The target is a putative bacterial pterin-4-alpha-carbinolamine dehydratase: MVNYETQVCTACRADAPRATQTQIEDFLHEYPNWELLESEGIPQLVRGYTFKNYAEALKFTNLVADLSEREGHHPAILLEWGKVRVSWWTHKIRGLHENDFIMSAKTDQLYNP

The starting binder is a 122-residue nanobody: QVQLQESGGGLVQAGGSLRLSCTTSGFTSDIVRESWFRQAPGEEREFVGAIRPRANLAYYADSVKGRFTISRDNAKNTFYLQMNSLKTEDTAVYYCAARDIFSPSSGSYDYWGQGTQVTVSS

Backbone model:
């Protein structure tokens, strides 16, 4: 069992290989609330989180943003009333990298339903 | 409103094949997983398999892996369960279901069909 939540992101070179389908499937098995989707040909890990109201969703959004700055790896965050959708991918390779698994796991740790 | 409807159930002999359809309407981009479940009399509902339509990726319960296949026809807003090498233990009511990205847990499905009976005779 890989404990992604305890790891830190590393620099990703533009020529780094994308995560394999097996690595992605293993991650999704261990983190089943995350979904794999493609947008404009780019595979992404996406999860939706729910909250009582906008204020609590905003608080979570800021926690994810702060985490992203500390790790130097950044997601798309969509904030709506009572809902936050977080999408991870590695821009330099237009796809998934181990950093995306790490950040997905760390994002989960910020969520207190 | 989001709706799902199964069709294609029936009686089939063991070793035979059957294809179920789930016709969908009202889906939004928040629908991220489409699944088949089944329930035999006196048993709890059992996961059969799912497809992640926006990644074109399917996965299956061990009991059906290699025998069942899930596919999708986007033009018809329909996804399918192709069942081959059927066994009597596959006898059940089969349900299609869909999951919203904002569902509270990975095991939650927000939308369900009414079910279609599949009976496999020996």
């Amino acid at each position: 069992m890989v404990n992604y939540e305890t790891q830190v992101c590393t620099a990703c070179r533009a020529d780094a290989p994308r995560a394999t389908q097996t690595q992605i499937e293993d991650f999704l098995h261990e983190y089943p609330n995350w979904e794999l989707l493609e947008s404009e040909g780019i595979p992404q890990l996406v999860r939706g989180y729910t909250f009582k109201n906008y204020a609590e969703a905003l608080k979570f959004t800021n926690l994810v943003a702060d985490l992203s700055e500390r790790e130097g790896h950044h997601p798309a965050i969509l904030l709506e009333w009572g809902k936050v959708r977080v999408s991870w991918w590695t821009h330099k390779i237009r796809g998934l990298h181990e950093n995306d698994f790490i950040m997905s796991a760390k994002t989960d740790q910020l969520y207190n339903p | 409103q989001v709706q799902l409807q199964e069709s294609g159930g029936g009686l089939v002999q063991a070793g035979g094949s059957l294809r179920l359809s789930c016709t969908t309407s009202g889906f939004t981009s928040d629908i991220v997983r489409e699944s088949w479940f089944r329930q035999a009399p006196g048993e709890e509902r059992e996961f059969v398999g799912a497809i992640r339509p926006r990644a074109n990726l399917a996965y299956y319960a061990d009991s059906v892996k290699g025998r069942f296949t899930i596919s999708r026809d986007n033009a018809k807003n329909t996804f399918y369960l192709q069942m081959n090498s059927l066994k009597t233990e596959d006898t059940a009511v089969y349900y299609c279901a869909a999951r919203d990205i904002f569902s509270p847990s990975s095991g939650s499905y927000d939308y369900w069909g009414q079910g279609t009976q599949v009976t496999v005779s020996s």

The site combines helical target residues (Q21, E25, L28), a loop (P32 to W34) and strands (E35 to E38, V46 to T50, K83 to R85). Numbering is sequential along each chain and follows no antibody scheme. Nothing here has been measured: the structures and all effects on binding are computed.

At the start, binder R33 (CDR1), R52 (CDR2) and R99 (CDR3) form salt bridges with target E35, while binder I101 and F102 lie against the strands. Each candidate is made from, and compared with, the best design so far, called the working design.

## Candidate 1: R52K/R99T

With R52K/R99T the modelled interface deteriorates, and neither edit is kept. Lysine at binder position 52 preserves the salt bridge to target E35, but the short, neutral threonine at 99 has no stable contact. That lost bridge is the likelier cause, though the pair does not isolate it.

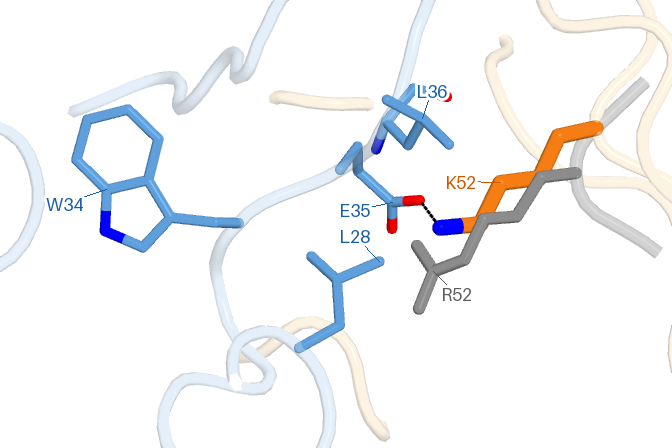
R52K beside target L28, W34, E35 and L36, with the old side chain gray, the new one orange and target residues blue. In every panel, a dashed line is a polar contact in that particular model; only those that persist from model to model count as bonds in the text.

## Candidate 2: S106G

S106G is predicted to be harmless but no help, so the working design stays. This CDR3 serine rests against target P32 and hydrogen-bonds through its backbone to target N33. Glycine gives up the packing and keeps the bond, suggesting that the serine side chain adds little.

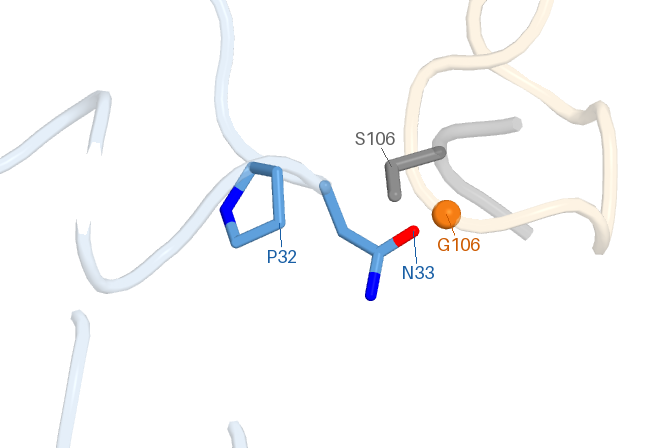
S106G next to target P32 and N33.

## Candidate 3: V32Y/F102Q

V32Y/F102Q is predicted to be very harmful and is dropped. In the working design, binder V32 touches target E35, and binder F102 spreads over target G48, T50, K83 and R85. The variant cannot be placed reliably, so its contacts are unknown. Tyrosine may crowd the valine's space, or polar glutamine may be a poor substitute for a flat ring on the strands.

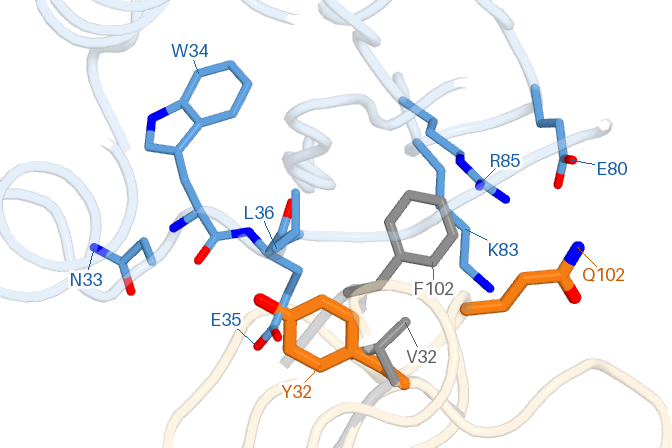
V32Y/F102Q laid onto the earlier design's pose, with target residues including E35, K83 and R85.

## Candidate 4: D30S/R33Y

The modelled interface deteriorates sharply with D30S/R33Y, which is set aside. Both edits fall in CDR1, where D30 grazes target R85 and R33 pairs with target E35. No trustworthy pose remains. Each edit removes a charge complementary to its target neighbour, so either could contribute.

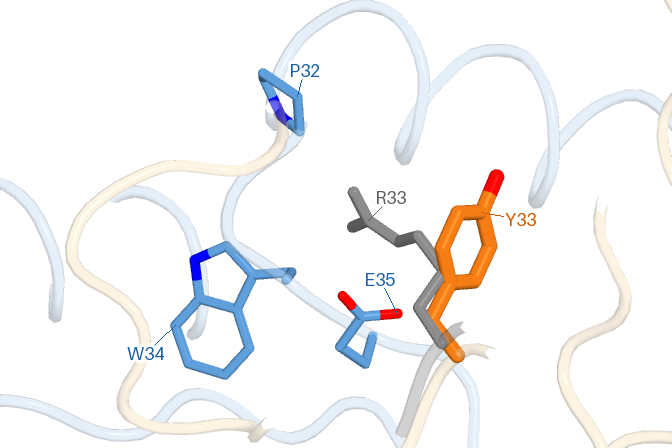
R33Y with target P32, W34 and E35.

## Candidate 5: P53R/S106G

With P53R/S106G the modelled interface improves, and both edits enter the working design. Binder G106 again keeps the backbone bond to target N33 and loses the packing against target P32. Since S106G alone was neutral, the gain probably comes from P53R, alone or in combination. The contacts do not explain it, because neither proline nor arginine at this CDR2 position steadily touches the target. Removing proline's backbone constraint might let the loop settle differently.

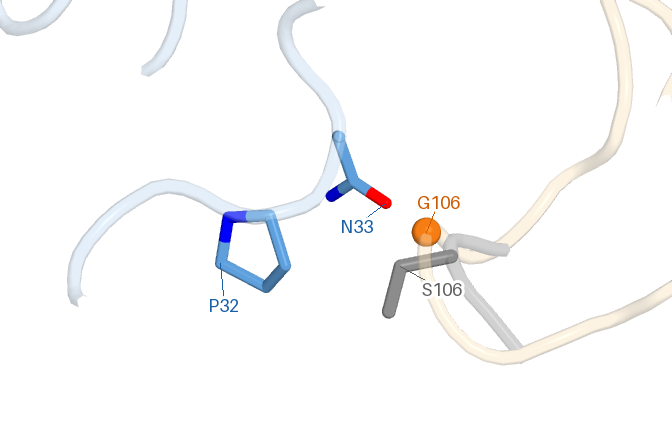
The S106G edit, shown with target P32 and N33.

## Candidate 6: R52G/F102N

R52G/F102N is predicted to be strongly harmful and goes no further. It removes binder R52, which leans on target L28 and pairs with target E35, along with the binder's F102 ring on the strands. The variant has no dependable pose. Both replacements are much smaller, so lost surface contact is plausible, but the damage cannot be divided between them.

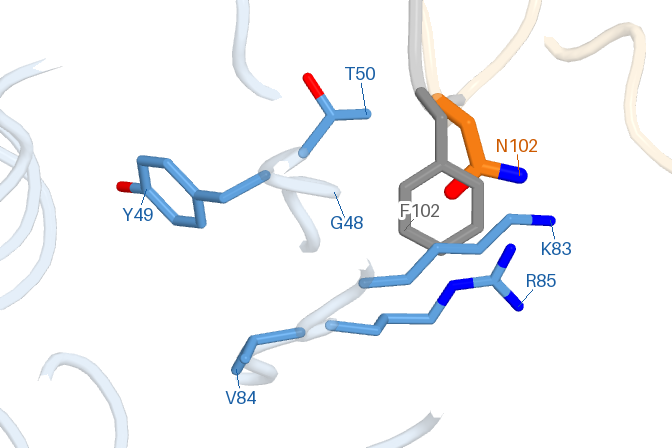
F102N against target G48 to T50 and K83 to R85.

## Candidate 7: L57H

L57H leaves the modelled interface about as good as before and is not adopted. The CDR2 leucine only brushes target Q21 and L36, whereas histidine hydrogen-bonds to target Q21 and E25 and packs against the latter. Polar groups must shed water to pair with each other, which may be why the new bonds bring no net gain.

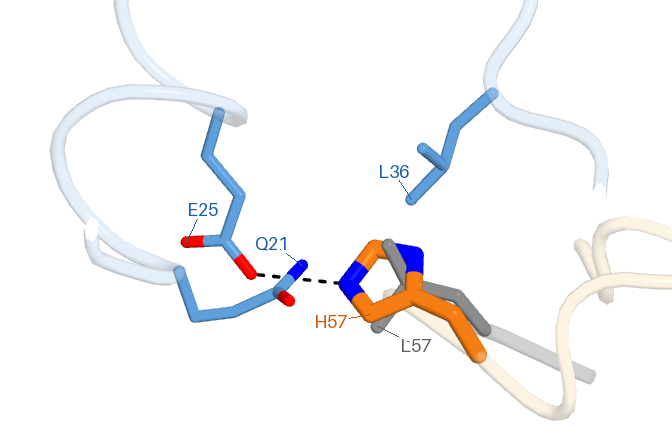
L57H near target Q21, E25 and L36.

## Candidate 8: L57I/G106L

After L57I/G106L the modelled interface deteriorates severely, and the pair is discarded. Beforehand, binder L57 makes only glancing contact and binder G106 holds target N33 through its backbone; afterwards, the pose is too uncertain to read. Position 57 has tolerated histidine, so suspicion falls more on bulky leucine at 106, where small residues have served. The branched isoleucine could still share the blame.

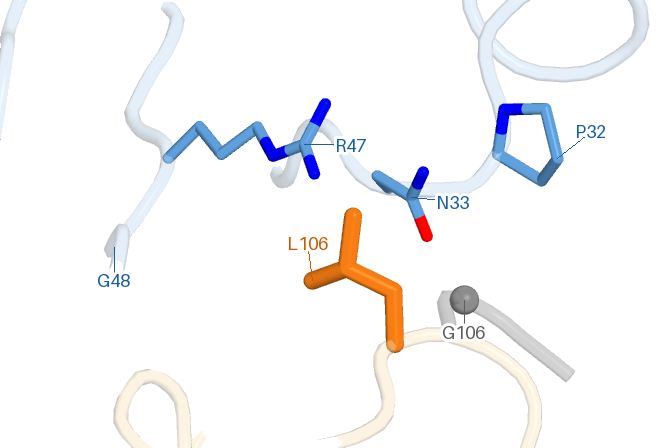
G106L laid onto the earlier design's pose, with target P32, N33, R47 and G48.

## Candidate 9: G107N

G107N is predicted to be helpful and joins the working design. Glycine at this CDR3 position has no lasting contact, while asparagine just reaches target P32. So light a touch hardly explains the gain. Replacing the second of two consecutive glycines may also make the loop less floppy.

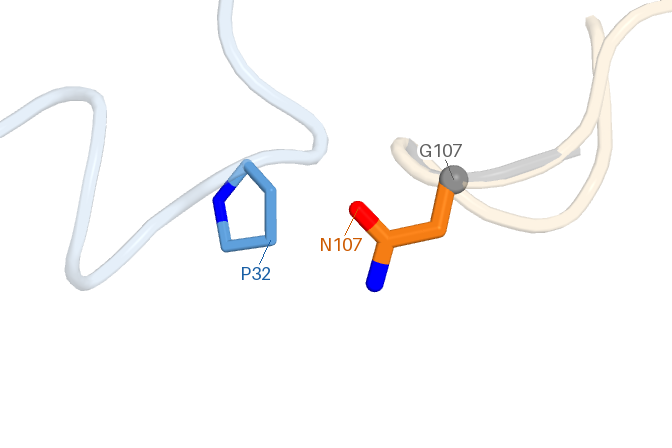
G107N beside target P32.

## Candidate 10: D30Q/R99N

D30Q/R99N makes the modelled interface deteriorate badly, so the working design stands. The binder loses an acid near target R85 and an arginine that pairs with target E35, and no convincing pose emerges. This is consistent with the earlier setback involving R99T, although in both cases a second edit clouds the reading.

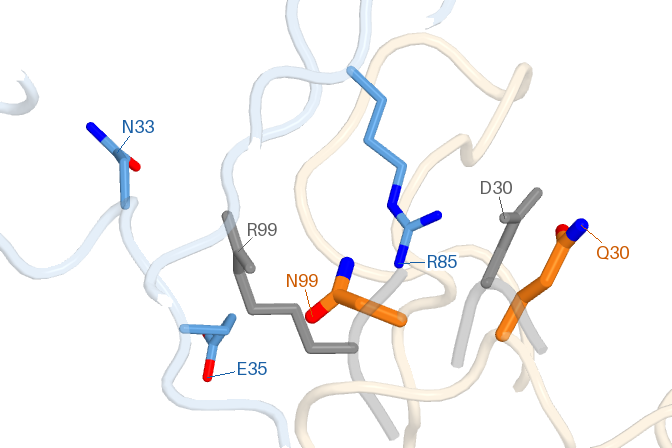
D30Q/R99N with target N33, E35 and R85.

## Candidate 11: F102I/N107D

F102I/N107D is predicted to be very harmful, and neither edit is retained. Binder F102 covers target G48, T50 and K83, but isoleucine no longer reaches T50. Aspartate at binder position 107 loses the light touch on target P32, and binder I101 comes away from target R47.

Elsewhere, binder R52 gains hydrogen bonds to the backbone of target L28 and W34, and binder L57 meets target E25, without making up the loss. A branched side chain probably covers the strands less well than a ring, though the new negative charge at 107 may also matter.

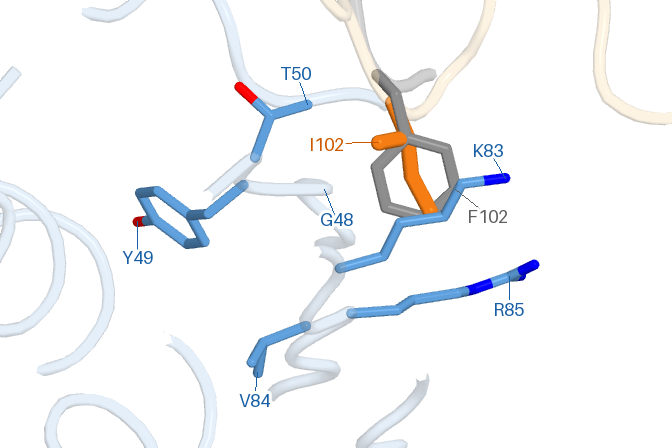
F102I over target G48 to T50 and K83 to R85.

## Candidate 12: R99H

With R99H alone, the modelled interface deteriorates drastically, and the edit is rejected. Arginine bridges from CDR3 to target E35; with histidine, the nanobody finds no reliable placement. Histidine is shorter and mostly uncharged at neutral pH. A need for arginine's reach and charge would explain this result and fit the threonine and asparagine variants too.

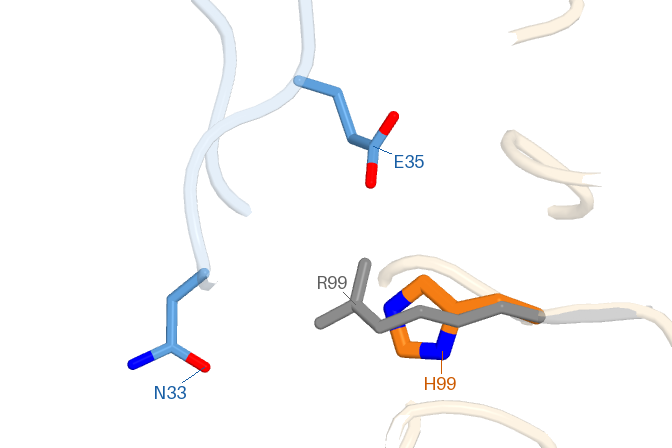
R99H laid onto the earlier design's pose, near target N33 and E35.

## Candidate 13: D30L

D30L is predicted to be harmful and is left out. Binder D30 only skims target R85, and leucine makes no persistent contact. Opposite charges attract without close packing, so the aspartate may contribute more than its faint contact suggests. It could also help shape CDR1. Either reading fits the earlier pairs containing D30S and D30Q.

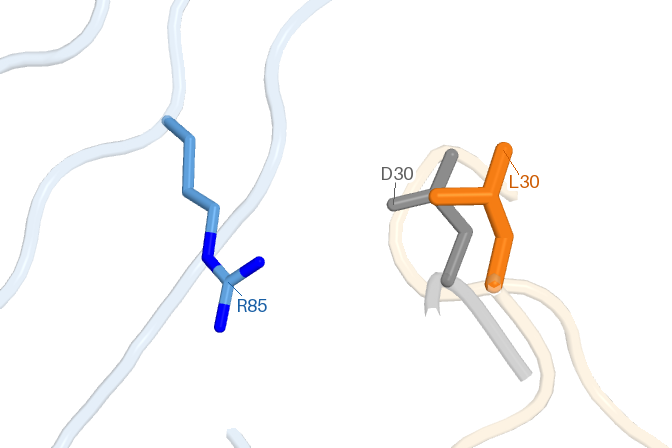
D30L beside target R85.

## Candidate 14: R52Y

The modelled interface improves with R52Y, which is carried forward. Arginine lies against target L28 and forms a salt bridge with target E35. Tyrosine gives up the bridge and packs across target L28, E35 and L36. Nearby in CDR2, R54 regains the backbone-to-backbone hydrogen bond with target E38 seen at the start, and binder L57 settles against target E25 and L36.

With binder R33 and R99 already answering the glutamate's charge, a broad ring that meets the neighbouring leucines may be worth more than another cation.

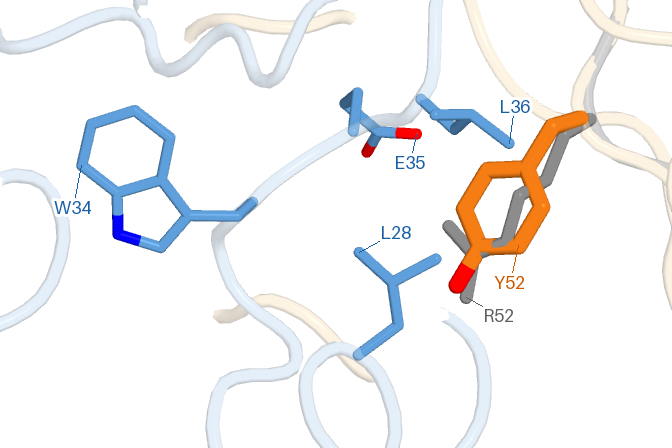
R52Y among target L28, W34, E35 and L36.

## Candidate 15: R54N/N107Y

R54N/N107Y is predicted to be harmless, with no advantage, and is not taken up. Binder R54 rests on target L37 and bonds to the backbone of target E38, whereas asparagine only grazes them. Meanwhile binder V32 and A55 pick up packing against L37, perhaps compensating. At binder position 107, tyrosine sits against target P32, as asparagine now does in the working design. Both positions may be tolerant, or opposing effects may cancel.

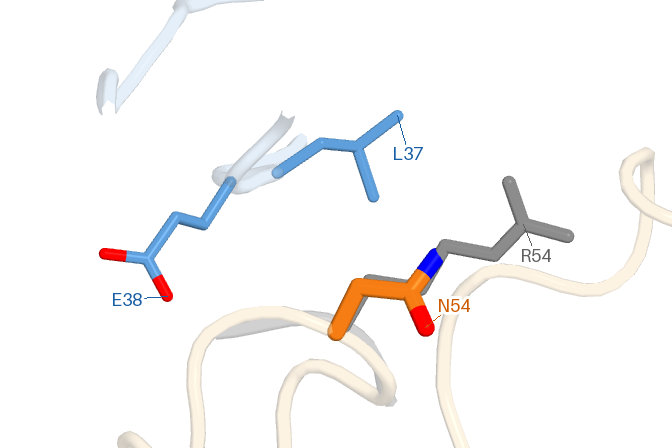
R54N next to target L37 and E38.

## Candidate 16: R33N

With R33N the modelled interface deteriorates greatly, and arginine stays. Binder R33 both forms a salt bridge with target E35 and hydrogen-bonds to the backbone of target P32. Asparagine manages only a hydrogen bond to E35. A short, neutral partner apparently cannot replace the long, charged one, in keeping with the pair containing R33Y.

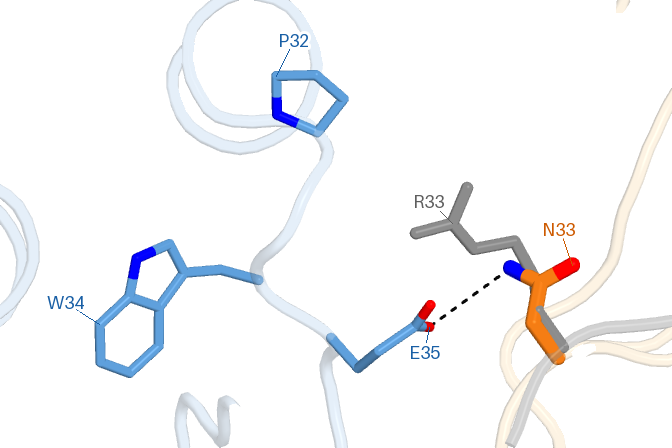
R33N with target P32, W34 and E35.

## The resulting design

The best design overall is candidate 14, which carries R52Y/P53R/S106G/G107N relative to the start: QVQLQESGGGLVQAGGSLRLSCTTSGFTSDIVRESWFRQAPGEEREFVGAIYRRANLAYYADSVKGRFTISRDNAKNTFYLQMNSLKTEDTAVYYCAARDIFSPSGNSYDYWGQGTQVTVSS

Its interface is modelled with confidence and is predicted to be far better than the starting one.

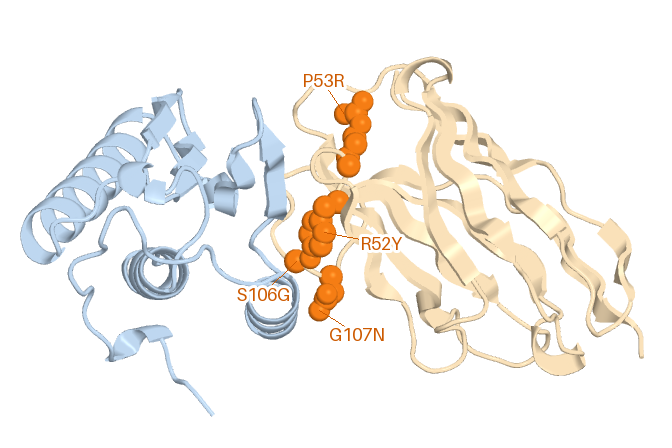
The whole final complex, with the target pale blue, the binder pale orange and the side chains that differ from the start as orange spheres.

## What this target wants

The predictions favor long, positive side chains at binder positions 33 and 99, both directed at target E35. Single edits support arginine at each. At binder position 52 they prefer tyrosine, packed across that glutamate and target L28 and L36, with binder R54, A55 and L57 extending the contact along the strand and onto the helix.

On the neighbouring strands, the favored design places hydrophobic binder I101 against target V46 and R47, and aromatic binder F102 over target G48, Y49, T50 and K83. The case for the ring comes only from paired edits, and I101 was never varied. By the target's P32 and N33 loop, the predictions favor a small residue at binder 106 and asparagine over glycine at 107. They also favor keeping binder D30 and, for reasons the contacts do not show, probably arginine over proline at 53.

They argue against shortening or neutralizing binder R33 or R99, against leucine at 30 and, less certainly, against losing the ring at 102 or adding bulk at 106. Extra hydrogen bonds alone, as with histidine at 57, are not enough to improve the modelled interface.